# A helical minibinder on the surface of shikimate kinase

The target was a shikimate kinase from Enterobacterales, possibly a single domain of the full protein.

Target sequence: MQDMNPIIIREDISRLYGICSNHNFICIEGHTGSGKTTLGTSLSEYLNAKLIDTDLFIKDDPHGSKSYVERIDEDRLSSEIKQRTQSVVLVGICLREVIELLKLSEEMFFIYIKIISTSSNRWMEEYNLDDFSNGKLNTKDIPKAHIDSYRYTLNYEPQSKANVIYERLENL

Starting binder: MSEERIKLRNKTYSQLQSVRFRKREAVDLHAQSGDKSEAAAKSVQSKLKKYEAQEKIIVAKYRALN

Co-folded model of the target and the binder:
């Protein structure tokens, strides 16, 4: 697949459905709380695809020392992805890291969800990502899933590498 | 901590970050407008006061879930 800028779709789910109809392996990612599961449910129902949420494949981490990817139950998740007879919609945070962990080589179609402020047209995570990259966030007060998502976003730039950016508008 | 409590804590933190975004956004939009009037400045301060009140409530909820 050639390296191209993402297609931007704002709130137009019918257009997203049309674009995704040609793909057998769809990955939906975004920051924690971006609505990945809601979009994944809608898309998988439309496509008659298997919905797999990586959050359901997380092992316990009683010491709190492991990254999201380190907590993935590789055997269970890999088996779930491979034991299917239909297209798949894979939903989660840090998905490119998860895909690397599982050594998956299938052609994949990536959707990145951005929550956009209607007041400023800014990405809702913009300030936090900048603060995190500059060492300005007090990470001791931040849930680990949010920290993992920030680090992943800076390292992998999933919003730049996505096939589609799906923009959801934040309402008051 | 239960799975349900962890999920609620994560959601509450997301709400906190949304309010903090709104505070910075209000300041940035005012600066971008170039409107130096006292009325515009008072409007921004009113928004910040509202968001600060919301933030305090959410911080208390978040800390109770730790």
């Amino acid at each position: 697949m050639q390296d191209m800028n993402p297609i931007i779709i704002r709130e137009d789910i019918s257009r997203l459905y049309g674009i995704c109809s040609n793909h057998n392996f769809i990955c939906i990612e975004g920051h924690t709380g971006s609505g990945k599961t809601t979009l994944g449910t809608s898309l998988s129902e439309y496509l008659n695809a298997k919905l797999i949420d990586t959050d359901l494949f997380i092992k316990d981490d009683p010491h709190g020392s492991k990254s999201y990817v380190e907590r993935i139950d590789e055997d269970r998740l890999s088996s779930e992805i491979k034991q299917r007879t239909q297209s798949v919609v894979l939903v989660g945070i840090c998905l490119r890291e998860v895909i690397e962990l599982l050594k998956l080589s299938e052609e994949m179609f990536f959707i990145y969800i951005k929550i956009i402020s209607t007041s400023s047209n800014r990405w809702m995570e913009e300030y936090n990502l900048d603060d995190f990259s500059n060492g300005k966030l007090n990470t001791k007060d931040i849930p680990k899933a949010h920290i993992d998502s920030y680090r992943y976003t800076l390292n992998y730039e999933p919003q730049s590498k996505a096939n589609v950016i799906y923009e959801r508008l934040e309402n008051l | 901590m239960s799975e349900e409590r962890i999920k609620l804590r994560n959601k509450t933190y997301s709400q906190l970050q949304s309010v903090r975004f709104r505070k910075r956004e209000a300041v940035d939009l005012h600066a971008q407008s170039g409107d130096k009037s006292e009325a515009a400045a008072k409007s921004v301060q009113s928004k910040l006061k509202k968001y600060e009140a919301q933030e305090k409530i959410i911080v208390a909820k978040y800390r109770a879930l730790n």

The site comprised a serine-rich loop (Ser117 to Met124), an adjoining helix bearing Tyr127, Asn128 and Asp131, and a patch around Pro143 and His146, with the target's C-terminal tail at one edge. The minibinder laid its first helix across this surface, while its second helix contributed Tyr62. The binder had 66 residues, so higher numbers always denote the target, and lower ones denote the binder unless stated otherwise.

Nothing was measured experimentally: all structures and effects on binding were computed predictions. Each candidate was made from, and compared with, the working design, meaning the best one up to that point.

## The two ends of the site

The first candidate combined D28R and Y62L. Asp28 had hydrogen-bonded to target Tyr127, while Tyr62 had bonded to the backbone of Asp141 and rested on Pro143. Predicted binding was weaker. Arg28 kept the bond to Tyr127 but lay against the like-charged Arg122, and Leu62 merely leaned on Asp141. Either charge repulsion or the loss of the tyrosine's contacts could have been responsible.

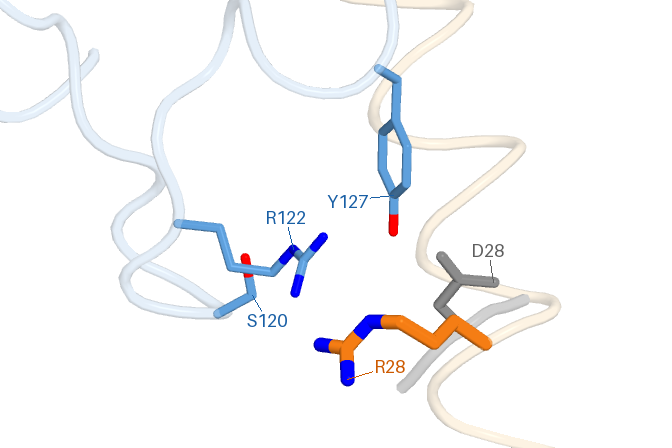
D28R beside target Ser120, Arg122 and Tyr127, with the old side chain gray, the new one orange and target residues blue. Only one of the repeated predictions is pictured each time, with dashes for its possible hydrogen bonds; the discussion ignores those that don't recur across predictions.

R9Y, S14T and R22K came next. Arg9 had grazed Pro143, Ser14 had hydrogen-bonded to His146, and Arg22 had bonded to Ser117 while touching Leu172. The modelled interface improved, and this became the working design. Tyr9 settled on Pro143, although Thr14 made only faint contact. Lys22 retained the arginine's partners and added a hydrogen bond to Ser119 and a salt bridge to Glu170. An aromatic face suits a proline ring, and a compact ammonium group can link neighboring oxygens, so both changes plausibly helped, though neither was tested alone.

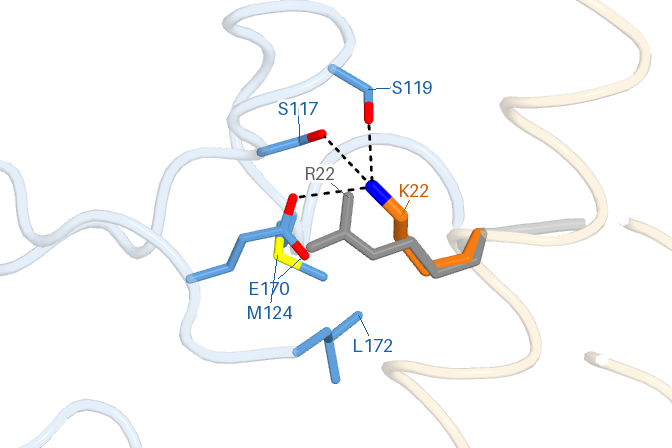
R22K among target Ser117, Ser119, Met124, Glu170 and Leu172.

Q32E and R63K altered binder residues that had no stable contact with the target. Predicted binding was essentially unchanged, and the mutations were not kept. Glu32 formed a salt bridge with Arg122, Lys63 remained uninvolved, and Gln17 exchanged its partner Asn128 for His146 and Tyr150. A peripheral ion pair may earn little because water already solvates its charges well.

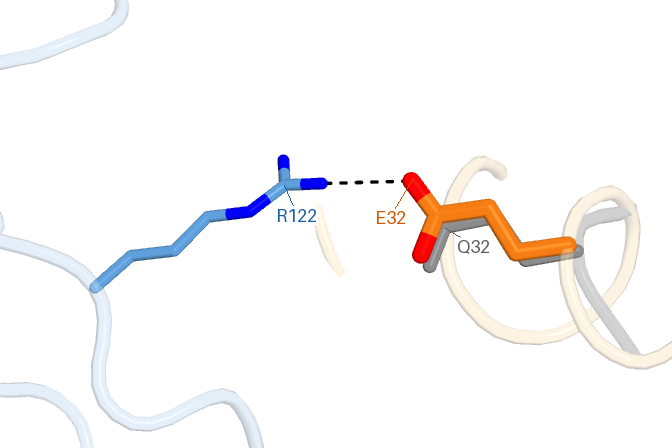
Q32E beside target Arg122.

## The central helix and its flanks

R24W, D28L and L29T were introduced together. Arg24 had lain along Tyr127 and formed a salt bridge with Asp131, Asp28 had bonded to Tyr127, and Leu29 had touched Ser119. The combination was computed to be highly unfavorable. The binder shifted, Trp24 and Leu28 met Arg122, and Thr29 only brushed Ser120. Trp24 still touched Tyr127, but Phe21 no longer did. Nonpolar bulk apparently could not replace the polar links that had positioned the helix.

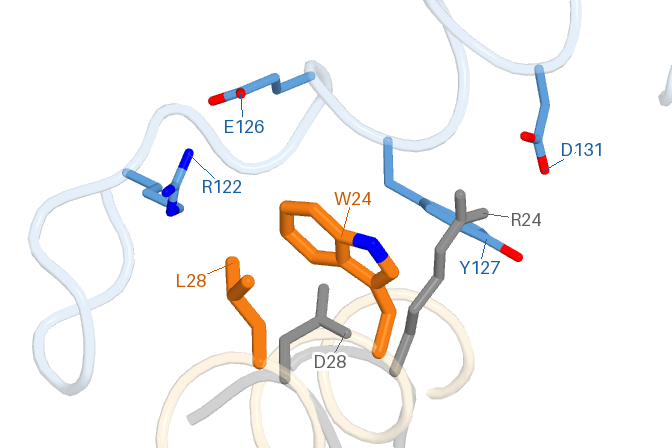
R24W and D28L near target Arg122, Glu126, Tyr127 and Asp131.

Another candidate carried N10Q, S18T and F21R. Asn10 had made a backbone hydrogen bond with His146, Ser18 had skimmed Met124 and Leu172, and Phe21 had nestled among Ser117, Met124 and Tyr127. It was expected to be a much weaker binder. Gln10 and Thr18 found packing partners, but Arg21 sat near Arg122, and Lys22 and Glu25 each gave up hydrogen bonding within part of the serine loop. Placing a cation in a largely nonpolar niche beside another cation was the likeliest cause.

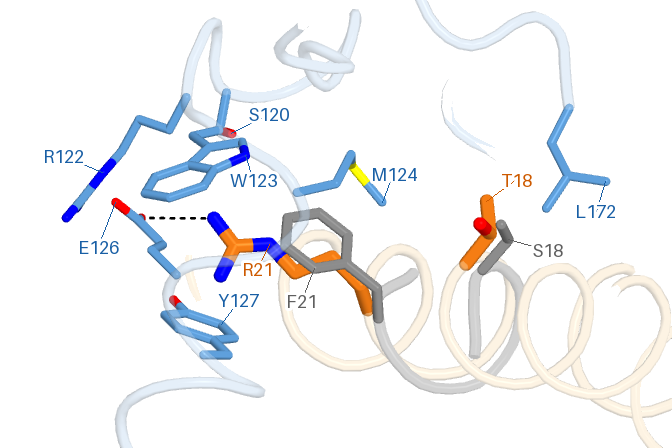
F21R and S18T with target Arg122, Trp123, Met124, Tyr127 and Leu172.

Q17S, R24H and V44T replaced the glutamine bonded to Asn128, the arginine paired with Asp131, and a valine outside the interface. This candidate was inferior by the score. Ser17 still bonded to Asn128, and Thr44 made no steady contact. His24 stayed against Tyr127 without the salt bridge, and Lys22 lost its packing against the target's tail. Histidine is shorter than arginine and mostly neutral, making position 24 the leading suspect.

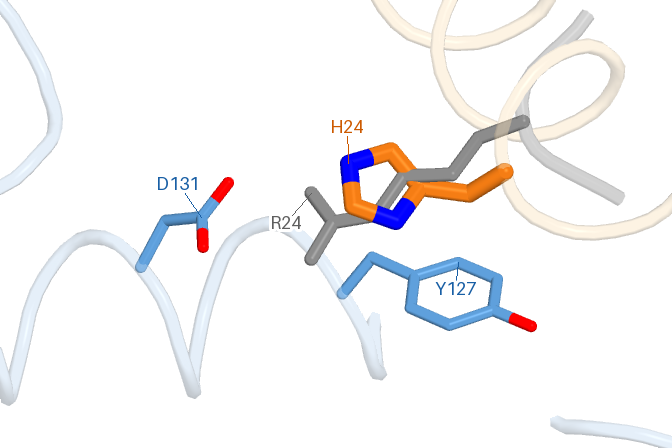
R24H beside target Tyr127 and Asp131.

Y9S, R24E and L29D changed the residues that met Pro143, Asp131 and Ser119, respectively. The modelled interface deteriorated sharply. Ser9 hardly reached the proline, and Glu24 set a negative charge beside Asp131. Asp29 hydrogen-bonded to Ser119, but Lys22 lost its bonds to that serine and Ser117. Charge reversal probably compounded the loss of aromatic packing.

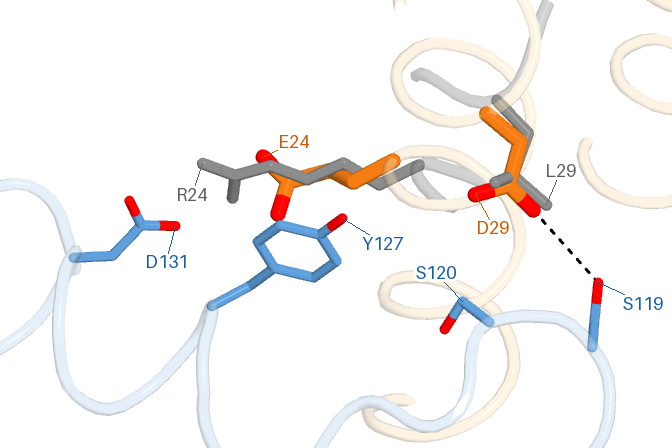
R24E and L29D with target Ser119, Ser120, Tyr127 and Asp131.

## The tail, the proline patch and Asn128

K22W was paired with Y62L. Lys22 had linked the serine loop to Glu170 and Leu172, and Tyr62 had held Asp141 and Pro143. Predicted binding was far weaker. Trp22 retained only Leu172, and Leu62 had no lasting contact. Tryptophan cannot supply lysine's charge, which may explain why the setback was larger than when Y62L accompanied D28R, although the working design also differed.

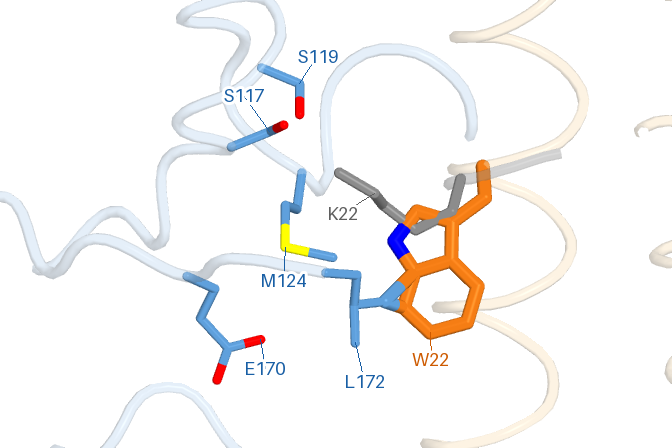
K22W among target Ser117, Ser119, Met124, Glu170 and Leu172.

Y13R, Q17R and K22M followed. Tyr13 had covered Ile142, Pro143 and His146, Gln17 had bonded to Asn128, and Lys22 had joined loop and tail. By the score, the result was markedly inferior. Arg17 gained a salt bridge to Glu125 and a bond to the backbone of target Thr32, but Arg13 lost His146 and Met22 disengaged. The new ion pair seemingly could not repay those losses.

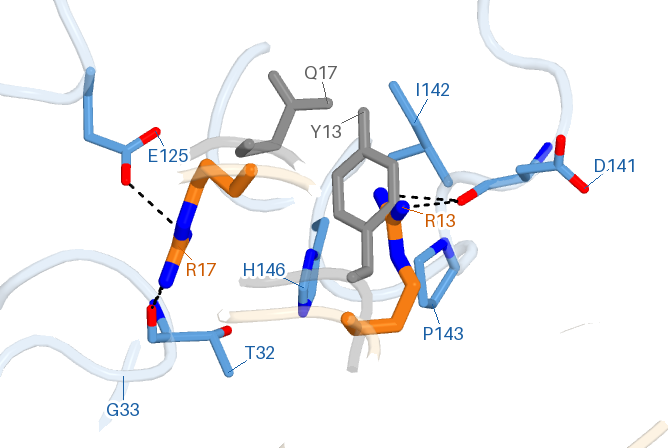
Y13R and Q17R near target Thr32, Glu125, Ile142, Pro143 and His146.

Q17M, F21L and L29M exchanged the partner of Asn128, the ring against Ser117, Met124 and Tyr127, and the leucine on Ser119. These mutations were computed to be very unfavorable. The methionines touched the same neighbors as their predecessors, though Met17 made no hydrogen bond. Leu21 lost Ser117, Glu25 loosened its hold on Ser120, and Asp28 lost its bond to Tyr127. Position 21 may need the broad shape of a ring as well as hydrophobicity.

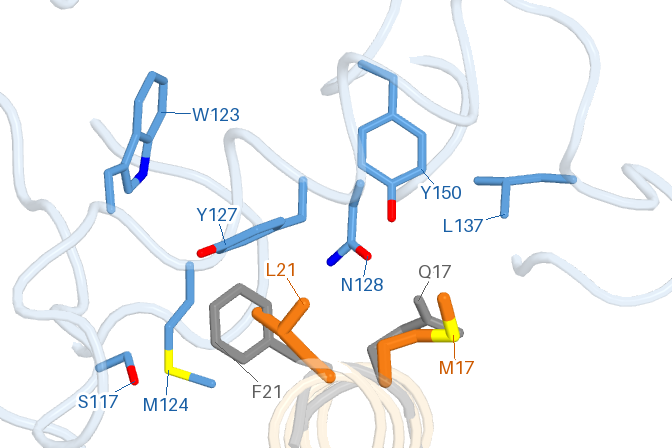
F21L and Q17M with target Ser117, Met124, Tyr127, Asn128 and Tyr150.

N10D, Q17A and Y62F altered residues hydrogen-bonded to His146, Asn128 and Asp141, respectively. The candidate was level with the working design by the score and was not adopted. Asp10 preserved the backbone bond, Ala17 scarcely reached Asn128, and Phe62 lay against Asp141 and Pro143. This suggested that the side-chain hydrogen bonds at 17 and 62 were dispensable, and that the ring at 62 mattered more than its hydroxyl.

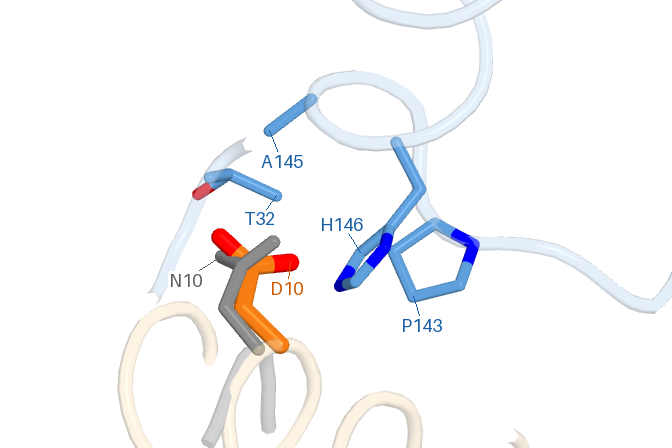
N10D near target Thr32, Pro143, Ala145 and His146.

## The serine loop and Met124

Y13M and E25V replaced the tyrosine on the proline patch and the glutamate that bonded to Ser117 and to Ser120, including its backbone. Predicted binding was much weaker. The binder could not be placed reliably on the target, so no new contacts could be assigned. Valine's side chain cannot accept hydrogen bonds and methionine lacks a flat ring, and either deficiency might have unseated the helix.

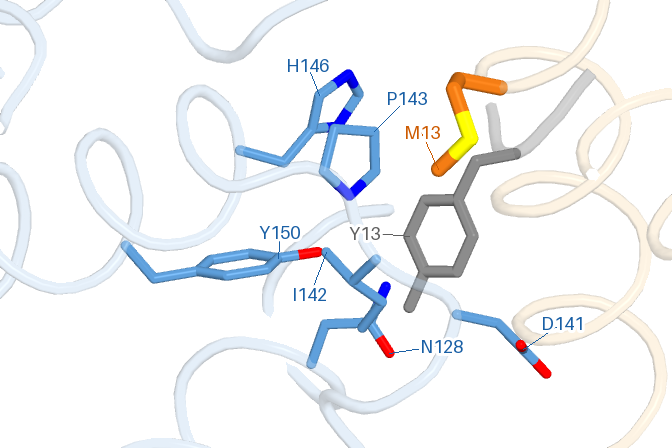
Y13M near target Ile142, Pro143, His146 and Tyr150.

In another candidate, E25V accompanied R24Q and D28R, changing the residues that engaged the loop serines, Asp131 and Tyr127. This proved far inferior by the score, and the binding arrangement was again uncertain. The recurrence pointed toward Glu25 as an anchor without isolating it, since Arg24's charge was also gone and D28R had appeared in an earlier setback.

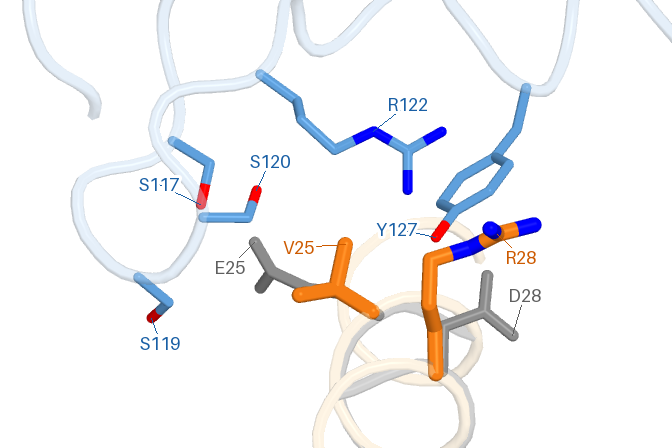
D28R and E25V laid onto the earlier design's pose, beside target Ser117, Ser120, Arg122 and Tyr127.

Q17S and S18A shortened adjacent side chains. Gln17 had bonded to Asn128, and Ser18 had lightly touched Met124 and Leu172. The candidate was expected to be a stronger binder and became the working design. Ser17 kept the bond and Ala18 remained marginal, while Phe21 gained contact with Trp123 and Lys22 with Met124. Smaller residues may have let these neighbors settle closer, and alanine favors a helix. Q17S had also appeared in the inferior R24H candidate, so it did not guarantee a gain.

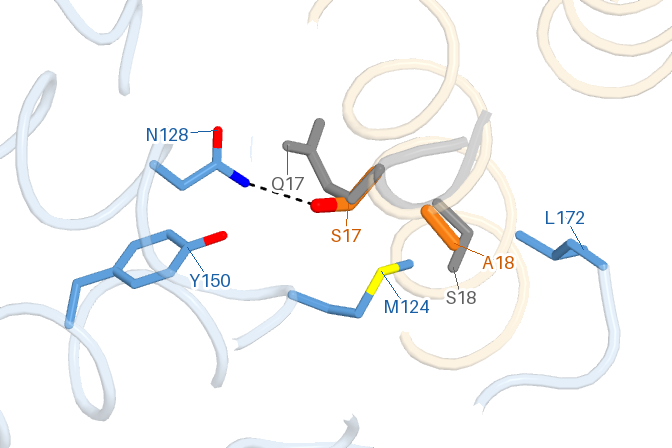
Q17S and S18A with target Met124, Asn128, Tyr150 and Leu172.

Y9A, K22L and E25F were then applied to the ring on Pro143 and the charged residues bonded to the serine loop. The modelled interface deteriorated greatly. Ala9 only grazed the proline, Leu22 kept just Leu172, and Phe25 rested against Ser120 and Arg122. Nonpolar side chains probably left the loop's hydroxyls and Glu170 without suitable partners.

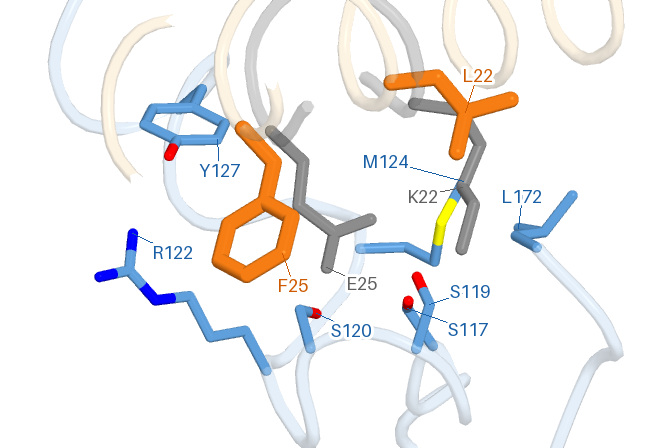
K22L and E25F near target Ser117, Ser119, Ser120, Arg122 and Leu172.

## Along the binder's first helix

Y9W and R24Y changed the tyrosine on Pro143 and the arginine spanning Tyr127 and Asp131. The pair was computed to be strongly unfavorable. Trp9 still covered the proline, and Tyr24 touched Tyr127 and hydrogen-bonded to Asp131, but Lys22 lost its serine bonds and Phe21 lost Trp123. A neutral hydrogen bond was perhaps a poor substitute for the salt bridge, or the bulkier rings disturbed the fit.

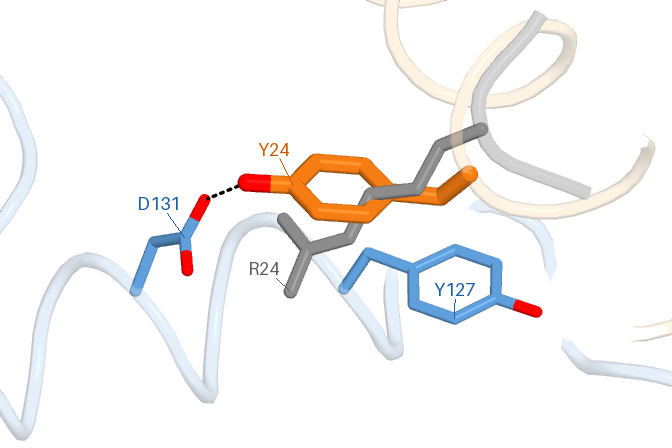
R24Y beside target Tyr127 and Asp131.

Y13G and D28A replaced the ring on Ile142, Pro143 and His146 and the carboxylate bonded to Tyr127. A much weaker binder was predicted. Both new residues made only glancing contact, although Ser17 picked up hydrogen bonds to Glu125 and Tyr150. Glycine probably left the patch uncovered and may also have destabilized the helix.

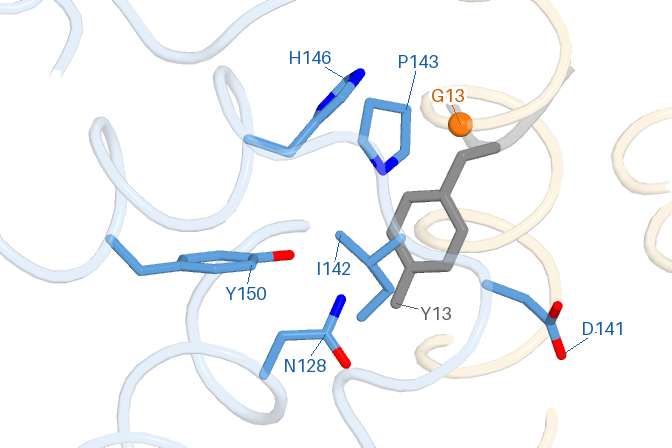
Y13G near target Ile142, Pro143, His146 and Tyr150.

F21R, K22E and Y62E altered the ring beside Trp123 and Met124, the lysine paired with Glu170, and the tyrosine on Pro143. The candidate was greatly inferior by the score, and no dependable model of its complex emerged. Judging from the earlier geometry, Arg21 would have faced Arg122, Glu22 would have faced Glu170, and Glu62 would have approached Asp141, all potentially repulsive pairings.

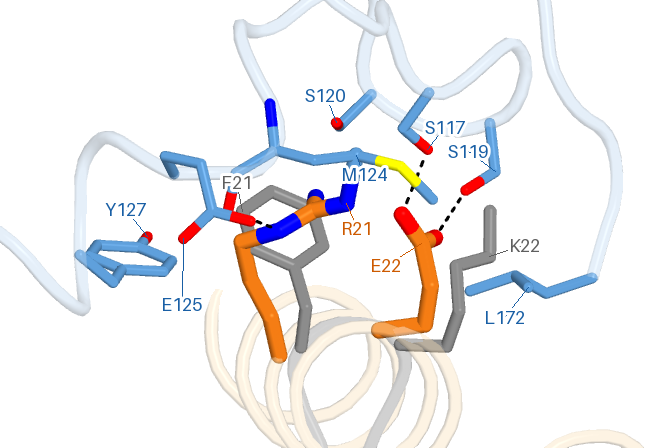
F21R and K22E with target Ser117, Ser119, Met124, Tyr127 and Leu172.

N10H, K22N and E25D changed the backbone partner of His146 and the long side chains reaching the serine loop. Predicted binding became substantially weaker. His10 lay against Pro143 and His146, Asn22 hardly reached Met124 or Glu170, and Asp25 bonded only to Ser120. A new salt bridge from Asp28 to Arg122 did not compensate. The loop appeared to require reach as well as polarity.

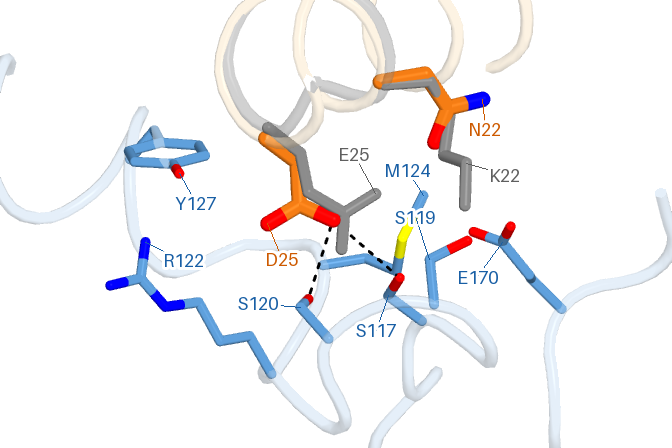
E25D and K22N near target Ser117, Ser119, Ser120, Met124 and Glu170.

## The interface as a whole

The best design overall carried R9Y, S14T, Q17S, S18A and R22K. Its interface was modelled with confidence, and its predicted binding was stronger than that of the starting design.

Final binder: MSEERIKLYNKTYTQLSAVRFKKREAVDLHAQSGDKSEAAAKSVQSKLKKYEAQEKIIVAKYRALN

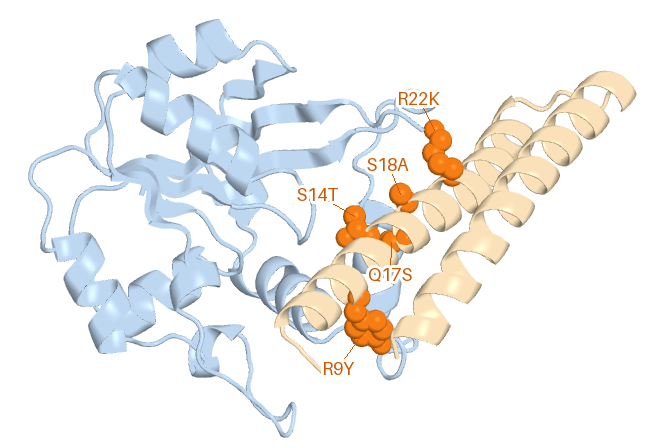
The final complex, with the target pale blue, the binder pale orange and side chains that differ from the start as orange spheres.

Because mutations always came in groups, the preferences of single positions remained inferences. The predictions favored an aromatic ring at 21 against Trp123, Met124 and Tyr127, and further rings at 9, 13 and 62 around Pro143. They also favored long, charged side chains with matching partners: Lys22 between the serine loop and Glu170, Arg24 across Tyr127 to Asp131, and Glu25 on Ser117 and Ser120. Asp28 suited Tyr127, and the small pair Ser17 and Ala18 suited the middle of the interface.

An extra salt bridge at the rim brought no predicted gain. The predictions disfavored candidates that put arginine near Arg122 or acids near Asp131 and Glu170, stripped away the aromatic rings, or made the side chains at 22, 24 and 25 shorter or uncharged.